Biochemist: The helices of ENY2, a transcription and mRNA export factor from Diploscapter pachys, mix greasy side chains with charged ones. How can a nanobody cover the former without stranding the latter away from water?

Target: MSKGRLTQSVEKQFVESGEQQRIVDTLMKRLKESGWEDEVKKMVHKIIKEKGIGKDGATAEAIFEELKTPSRRLVSNETKQEVYQMIRKFVADQMNLDVDDI

Starting nanobody: QVQLQESGGGSVQAGGSLRLSCVASGSVNLVLETDWYRQAPGKQRELVAGIGLIFGEIYGDFVKGRFTISRDNAKNTVYLQMDSLKPEDTAVYYCAAELIVSSGGGYRYWGHGTQVTVSS

This is the structural model for those sequences.
Amino acid sequence: MSKGRLTQSVEKQFVESGEQQRIVDTLMKRLKESGWEDEVKKMVHKIIKEKGIGKDGATAEAIFEELKTPSRRLVSNETKQEVYQMIRKFVADQMNLDVDDI
Amino acid sequence: QVQLQESGGGSVQAGGSLRLSCVASGSVNLVLETDWYRQAPGKQRELVAGIGLIFGEIYGDFVKGRFTISRDNAKNTVYLQMDSLKPEDTAVYYCAAELIVSSGGGYRYWGHGTQVTVSS
Repeated sequence: MSKGRLTQSVEKQFVESGEQQRIVDTLMKRLKESGWEDEVKKMVHKIIKEKGIGKDGATAEAIFEELKTPSRRLVSNETKQEVYQMIRKFVADQMNLDVDDI
Repeated sequence: QVQLQESGGGSVQAGGSLRLSCVASGSVNLVLETDWYRQAPGKQRELVAGIGLIFGEIYGDFVKGRFTISRDNAKNTVYLQMDSLKPEDTAVYYCAAELIVSSGGGYRYWGHGTQVTVSS
């Protein structure tokens, strides 16, 4: 059963068109406006304290991975709604442009 | 109608393992994120794990490497592998997903939950 074929096509375009990155950029902008940077500083200090410097987790990538869970919890409902509207518009546009996948 | 179906719950001895599954069905255009939450009696519902296009894999603080979330795109199924289970993990586990559907329905859908019981 190819139930997810249309979903996979839209998901592929979400990433390849750059829309995923545009969503991430919008989230970062709204988080910065909400004072999230101070919370990030606290979380980074906690991660460094728990993992130590110069072990497994000193890299920026490792720190970013550790921040994903706390960062998701800090996204406001208003910001979530803004992002969902952007994504809904993207999906609607994709479906209108790709009749053969419907 | 979009529906989420959980499976894989049950009873297990402490130290054991369970694998939960969540399948989304219906007219789904895009799955943004699929999460597992749990709620024990007398406690607030808490995030266990999530997997999605924006944040990737995320885990609740209490998981501490014991659980693993994964997605099988071919089956449109999200799994929660739960290892080293403790009596404190006893709860109803809910699948939730952020979905975009063609009818313009809501953004978050919930399953009915599956009971996980860990006996000492």

Structural biologist: We can compare each mutant with the working design, the best so far. All structures and shifts in binding here are computed, with no measurement to confirm them. Numbering runs sequentially along each chain, without an antibody scheme.

Biochemist: What does E33Y/I58Y do?

Structural biologist: The binder's Glu33, in CDR1, forms a salt bridge with target Arg72, while Ile58 in CDR2 rests against target Lys68 and Arg72. Predicted affinity falls sharply. No reliable pose emerges; losing the charge pair may matter, but either mutation could be responsible.

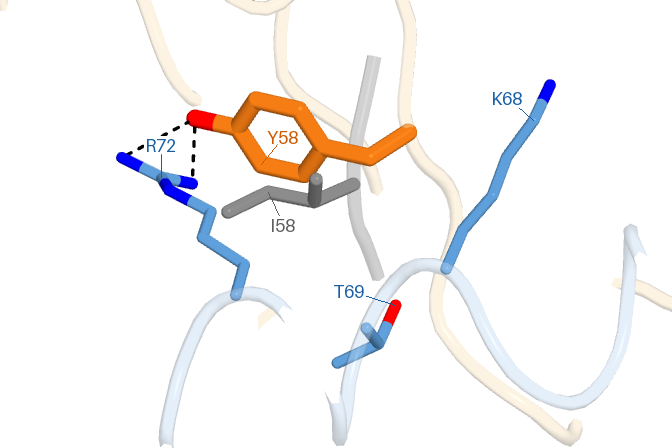
I58Y, with the old side chain gray, the new one orange, and target Lys68, Thr69 and Arg72 blue. In every panel, a dashed line is a polar contact in that particular model; some don't hold up in repeat predictions, and the text doesn't count them.

Biochemist: And L32F, in CDR1?

Structural biologist: Leu32 lies against target Tyr84 and Ile87. The mutant ranks worse. Its placement is uncertain, but a rigid ring may fit this spot poorly.

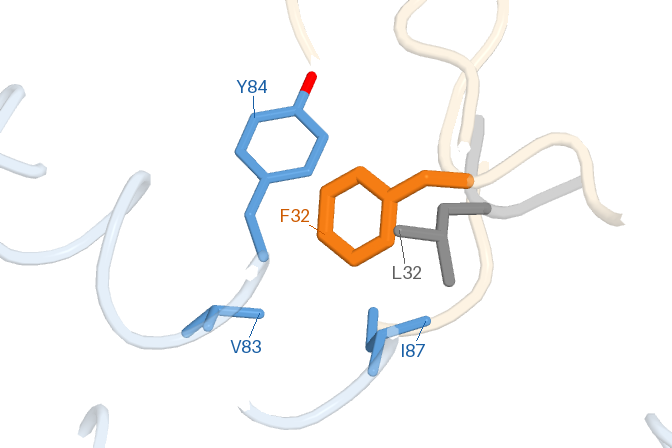
L32F beside target Val83, Tyr84 and Ile87.

Biochemist: What about N29R, in the same loop?

Structural biologist: Asn29 touches target Val91 and Met95. Predicted binding is weaker. There is no dependable pose, though a long, charged side chain plausibly suits those nonpolar neighbors badly.

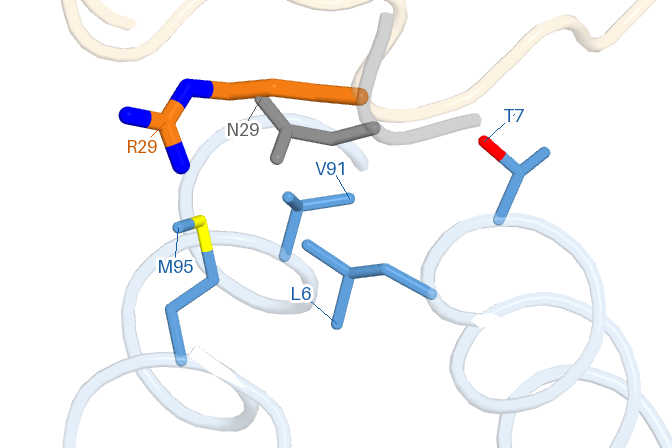
N29R laid onto the working design's pose, near target Val91 and Met95.

Biochemist: How does G26D/L32G fare?

Structural biologist: CDR1's Gly26 grazes target Lys3, and Leu32 covers target Tyr84 and Ile87. This mutant ranks worse. With two mutations and no clear pose, losing the leucine's hydrophobic contact is only a likely cause.

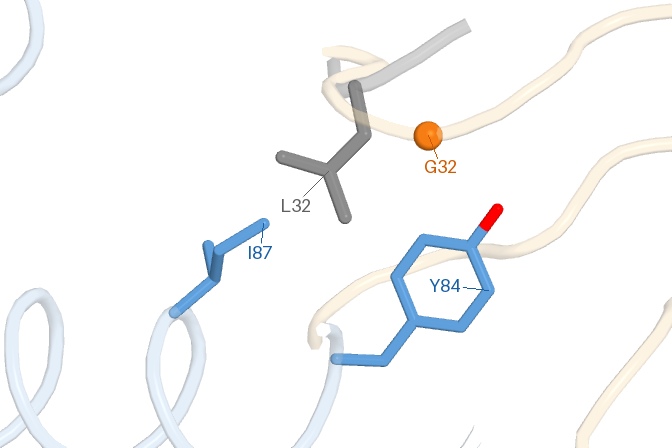
L32G beside target Tyr84 and Ile87.

Biochemist: And G50N/Y59W, in CDR2?

Structural biologist: Gly50 just reaches target Arg72, while Tyr59 makes a backbone hydrogen bond to target Thr69. Predicted affinity falls. Both replacements add bulk and might crowd the loop, but the geometry is unresolved.

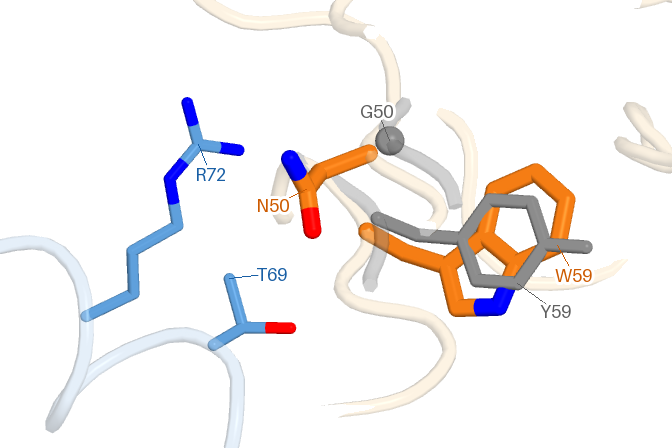
Y59W and G50N laid onto the working design's pose, near target Thr69 and Arg72.

Biochemist: What happens with E98K, in CDR3?

Structural biologist: Glu98 leans on target Tyr84 and hydrogen bonds to it. Predicted affinity rises, and this becomes the working design. Lys98 also hydrogen bonds to that tyrosine. Binder Ile54 and Phe55 now reach target Val83, and Phe55 adds target Lys80. Meanwhile, binder Asp35 loses its salt bridge to target Arg72, and binder Leu53 and Ile58 leave target Glu11 and Lys68, respectively. The charge reversal may let CDR2 settle better on the hydrophobic surface.

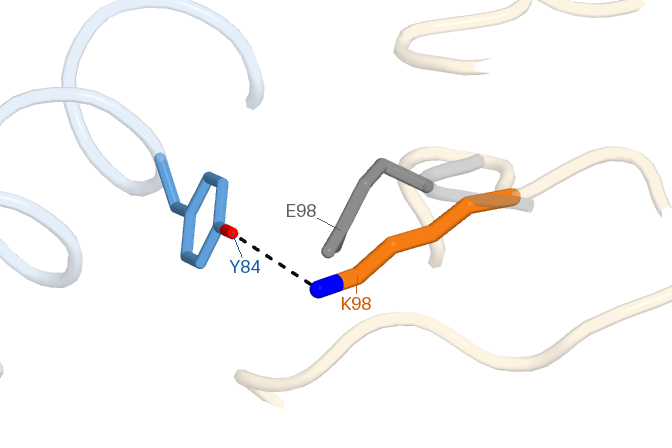
E98K beside target Tyr84.

Biochemist: What does G50E/F55Y do?

Structural biologist: Gly50 brushes target Arg72, whereas Phe55 nestles among target Leu27, Arg72, Val75, Lys80, Val83 and Tyr84. Predicted binding is much weaker, with no trustworthy pose. Burying a hydroxyl could be costly, as could squeezing a glutamate into a glycine's space.

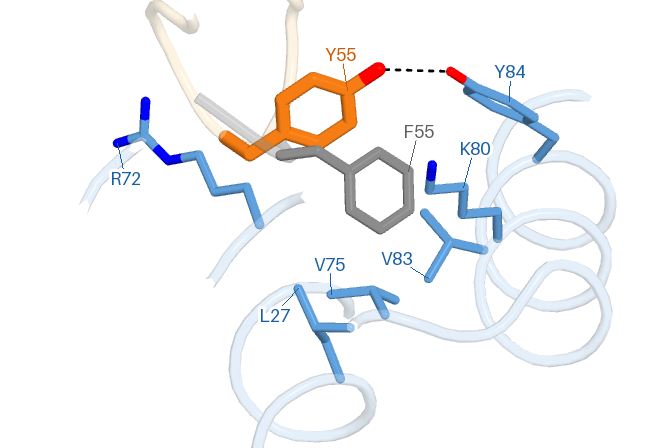
F55Y among target Leu27, Arg72, Val75, Lys80, Val83 and Tyr84.

Biochemist: And Y59P/S103T?

Structural biologist: Tyr59 now has backbone hydrogen bonds to target Thr69 and Arg73; Ser103 in CDR3 has no consistent partner. The pair ranks far worse. Proline lacks an amide hydrogen and restricts the backbone, so it is the likelier culprit, although no firm pose supports that.

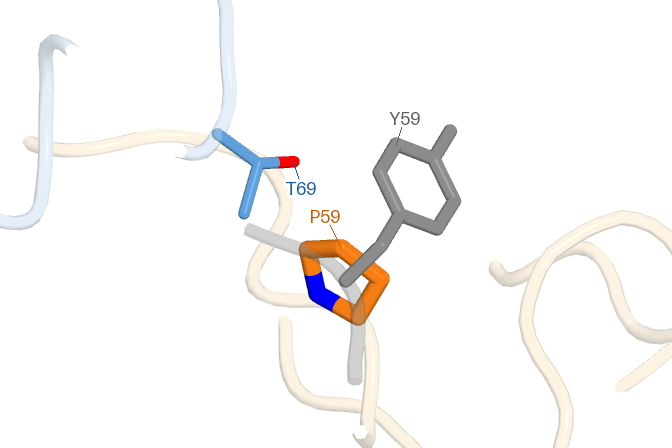
Y59P beside target Thr69.

Biochemist: How about L53R, in CDR2?

Structural biologist: Leu53 sits against target Phe14. Predicted affinity falls steeply. The complex cannot be placed reliably, but the mutation probably puts a charge where a compact hydrophobic group fits.

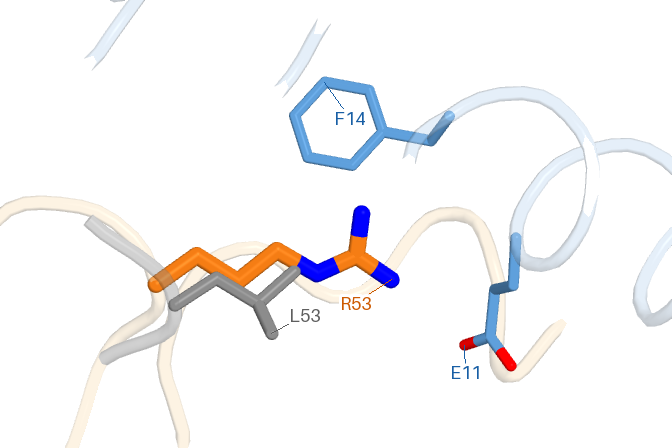
L53R laid onto the working design's pose, near target Glu11 and Phe14.

Biochemist: What about L30F/G106I?

Structural biologist: CDR1's Leu30 touches target Glu11, Phe14 and Val91, while CDR3's Gly106 makes no lasting contact. Predicted binding is stronger, so both mutations join the working design. Phe30 keeps those partners and adds target Ile87. Ile106 lies against target Arg88, which also gains a backbone hydrogen bond from binder Gly104. Both larger side chains may cover more surface, and neither can take sole credit.

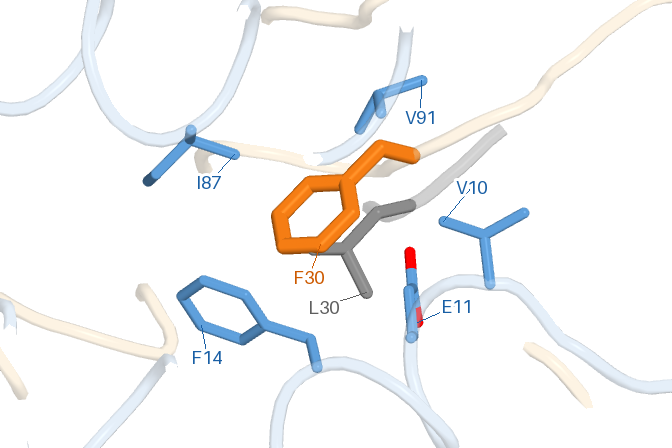
L30F among target Val10, Glu11, Phe14, Ile87 and Val91.

Biochemist: And V31R/I100E?

Structural biologist: Val31 in CDR1 makes a backbone hydrogen bond to target Glu11; Ile100 in CDR3 rests on target Ile87, Arg88 and Val91. The mutant ranks far worse and has no convincing pose. Each new charge has an opposite one nearby, but that may not repay the loss of hydrophobic packing.

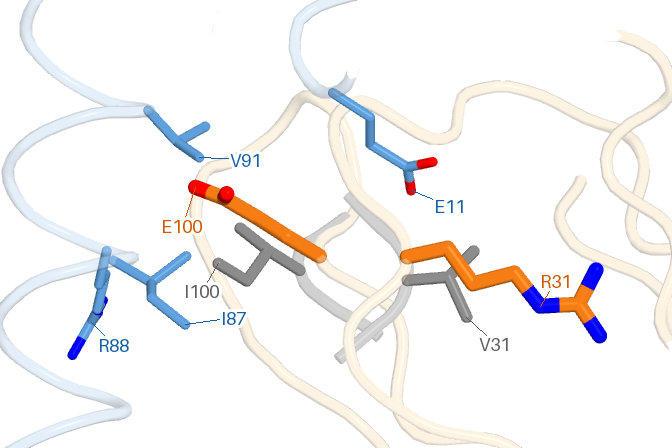
I100E and V31R laid onto the working design's pose, near target Glu11, Ile87, Arg88 and Val91.

Biochemist: How does F30S/Y59F fare?

Structural biologist: Phe30 spans target Glu11, Phe14, Ile87 and Val91, and Tyr59 has its backbone bond to target Thr69. Predicted binding is far weaker. The pose is uncertain. Phenylalanine at 59 could keep a backbone bond, so losing the ring at 30 seems the likelier cause.

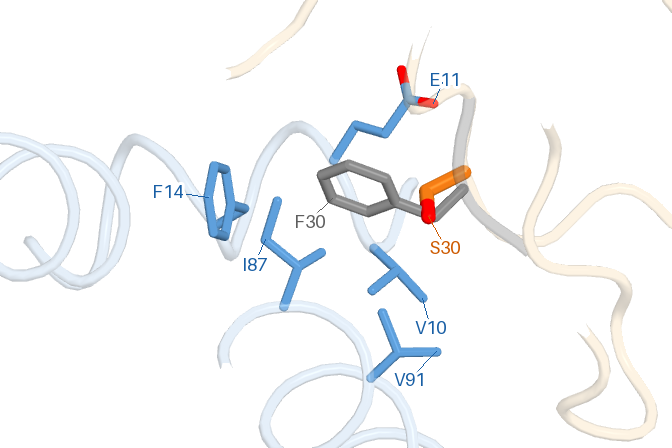
F30S laid onto the working design's pose, near target Glu11, Phe14, Ile87 and Val91.

Biochemist: What happens with L53I/G105R?

Structural biologist: Leu53 contacts target Phe14 and makes a backbone hydrogen bond to target Gln20; CDR3's Gly105 skims target Arg88. This mutant ranks better and becomes the working design. Ile53 and Arg105 keep the same contacts, which leaves the gain unexplained.

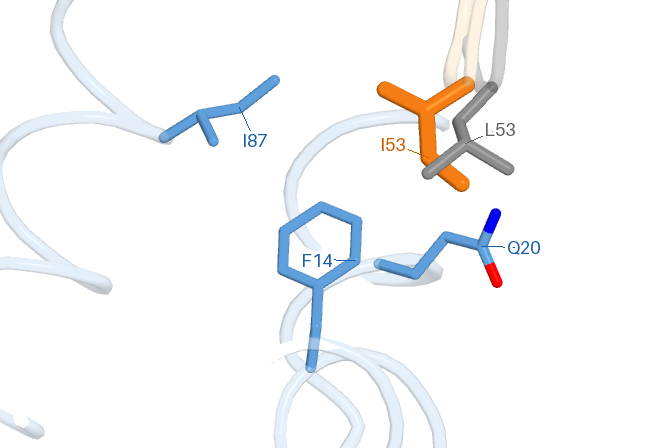
L53I beside target Phe14, Gln20 and Ile87.

Biochemist: And N29S?

Structural biologist: Asn29 now rests on target Met95. Predicted affinity is about unchanged, so asparagine stays. Ser29 lightly brushes target Thr7, Val10, Val91 and Met95, suggesting that the amide contributes little.

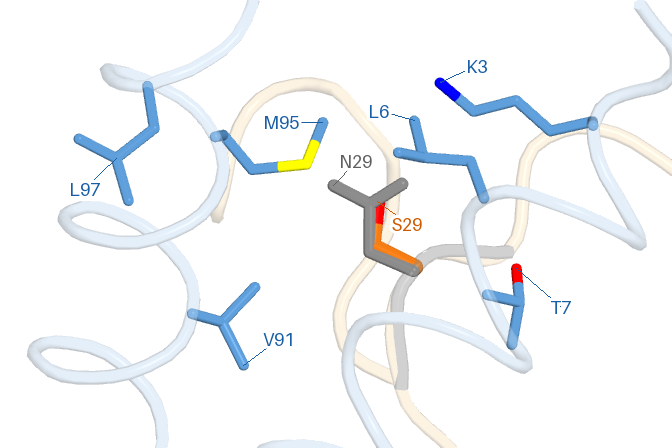
N29S near target Thr7, Val91 and Met95.

Biochemist: What does G56Q/G104Q do?

Structural biologist: Both glycines make backbone hydrogen bonds, Gly56 in CDR2 to target Arg72 and Gly104 in CDR3 to target Arg88. Predicted binding is weaker. Those bonds persist and Gln104 reaches target Ala92, but binder Val31 loses its bond to target Glu11. Perhaps the loops need glycine's flexibility to sit well.

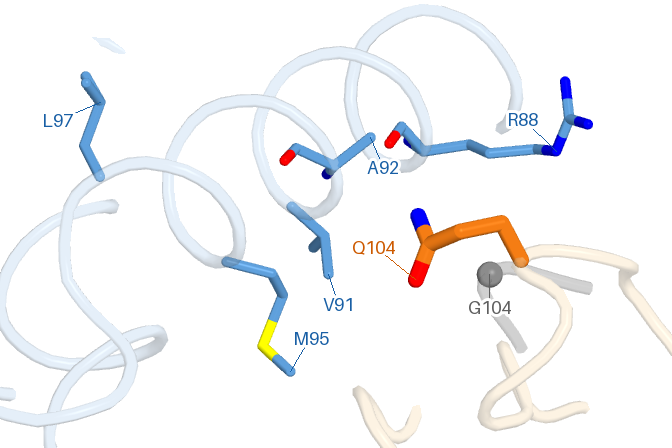
G104Q near target Arg88, Val91 and Ala92.

Biochemist: How about I54L, in CDR2?

Structural biologist: Ile54 fits against target Phe14, Ile23 and Val83. Predicted affinity falls a long way. Leu54 touches target Gln20 and Ile23 instead. Binder Ile53 loses both its contacts, and binder Glu33 loses its salt bridge to target Arg72, though binder Glu57 gains a backbone bond there. The isomers are similarly greasy, so the position of the branch probably matters for seating the loop.

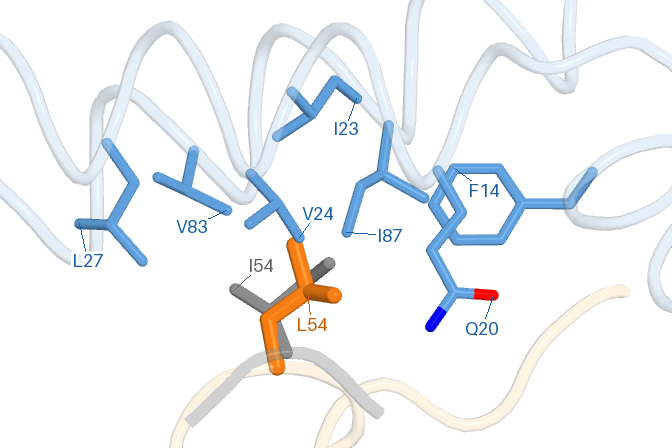
I54L among target Phe14, Gln20, Ile23 and Val83.

Biochemist: And N29L/V31I?

Structural biologist: Asn29 touches target Met95, and Val31 has its backbone bond to target Glu11. The mutant ranks about the same, so the working design stands. Leu29 adds target Val91, Ile31 keeps the bond, and binder Glu33 reaches target Tyr84. Those extra contacts apparently bring little net benefit.

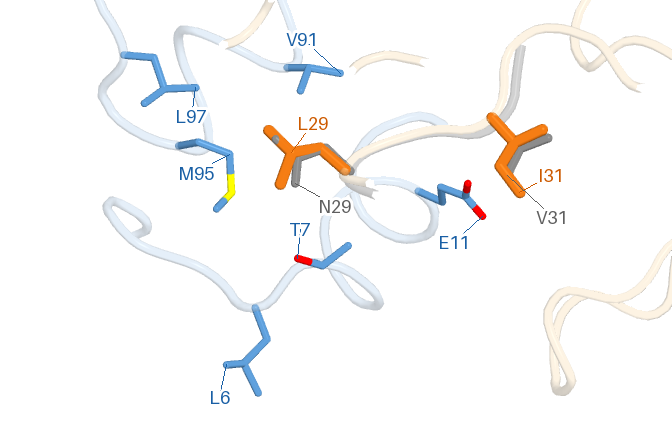
N29L and V31I near target Glu11, Val91 and Met95.

Biochemist: Which design comes out best overall?

Structural biologist: The one carrying L30F/L53I/E98K/G105R/G106I. It ranks far better than the start, and its interface is predicted with moderate confidence.

Final nanobody: QVQLQESGGGSVQAGGSLRLSCVASGSVNFVLETDWYRQAPGKQRELVAGIGIIFGEIYGDFVKGRFTISRDNAKNTVYLQMDSLKPEDTAVYYCAAKLIVSSGRIYRYWGHGTQVTVSS

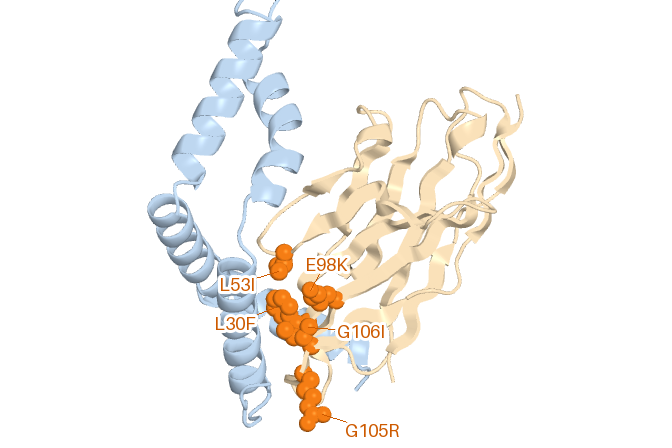
The final complex, with the target pale blue, the binder pale orange, and side chains that differ from the start as orange spheres.

Biochemist: So what does this target want from a binder?

Structural biologist: The predictions favor closely fitted hydrophobic side chains. Binder Phe30, Ile53 and Ile54 gather around target Phe14; binder Phe55 sits by target Leu27, Val75 and Val83; and binder Leu32, Ile100 and Ile106 cover the target helix from Tyr84 to Val91. Around these, binder Glu33, Glu57 and framework Asp61 pair with target Arg72, Lys68 and Arg73, respectively. Lysine is favored over glutamate at binder position 98, while position 29 tolerates serine or leucine but fares worse with arginine.

The predictions argue against arginine at binder position 53, phenylalanine at 32, and even leucine at 54. Less certainly, because the mutations come in pairs, they discourage polar replacements at 30, 55 and 100, proline at 59, losing the acid at 33, and enlarging the glycines at 50, 56 and 104.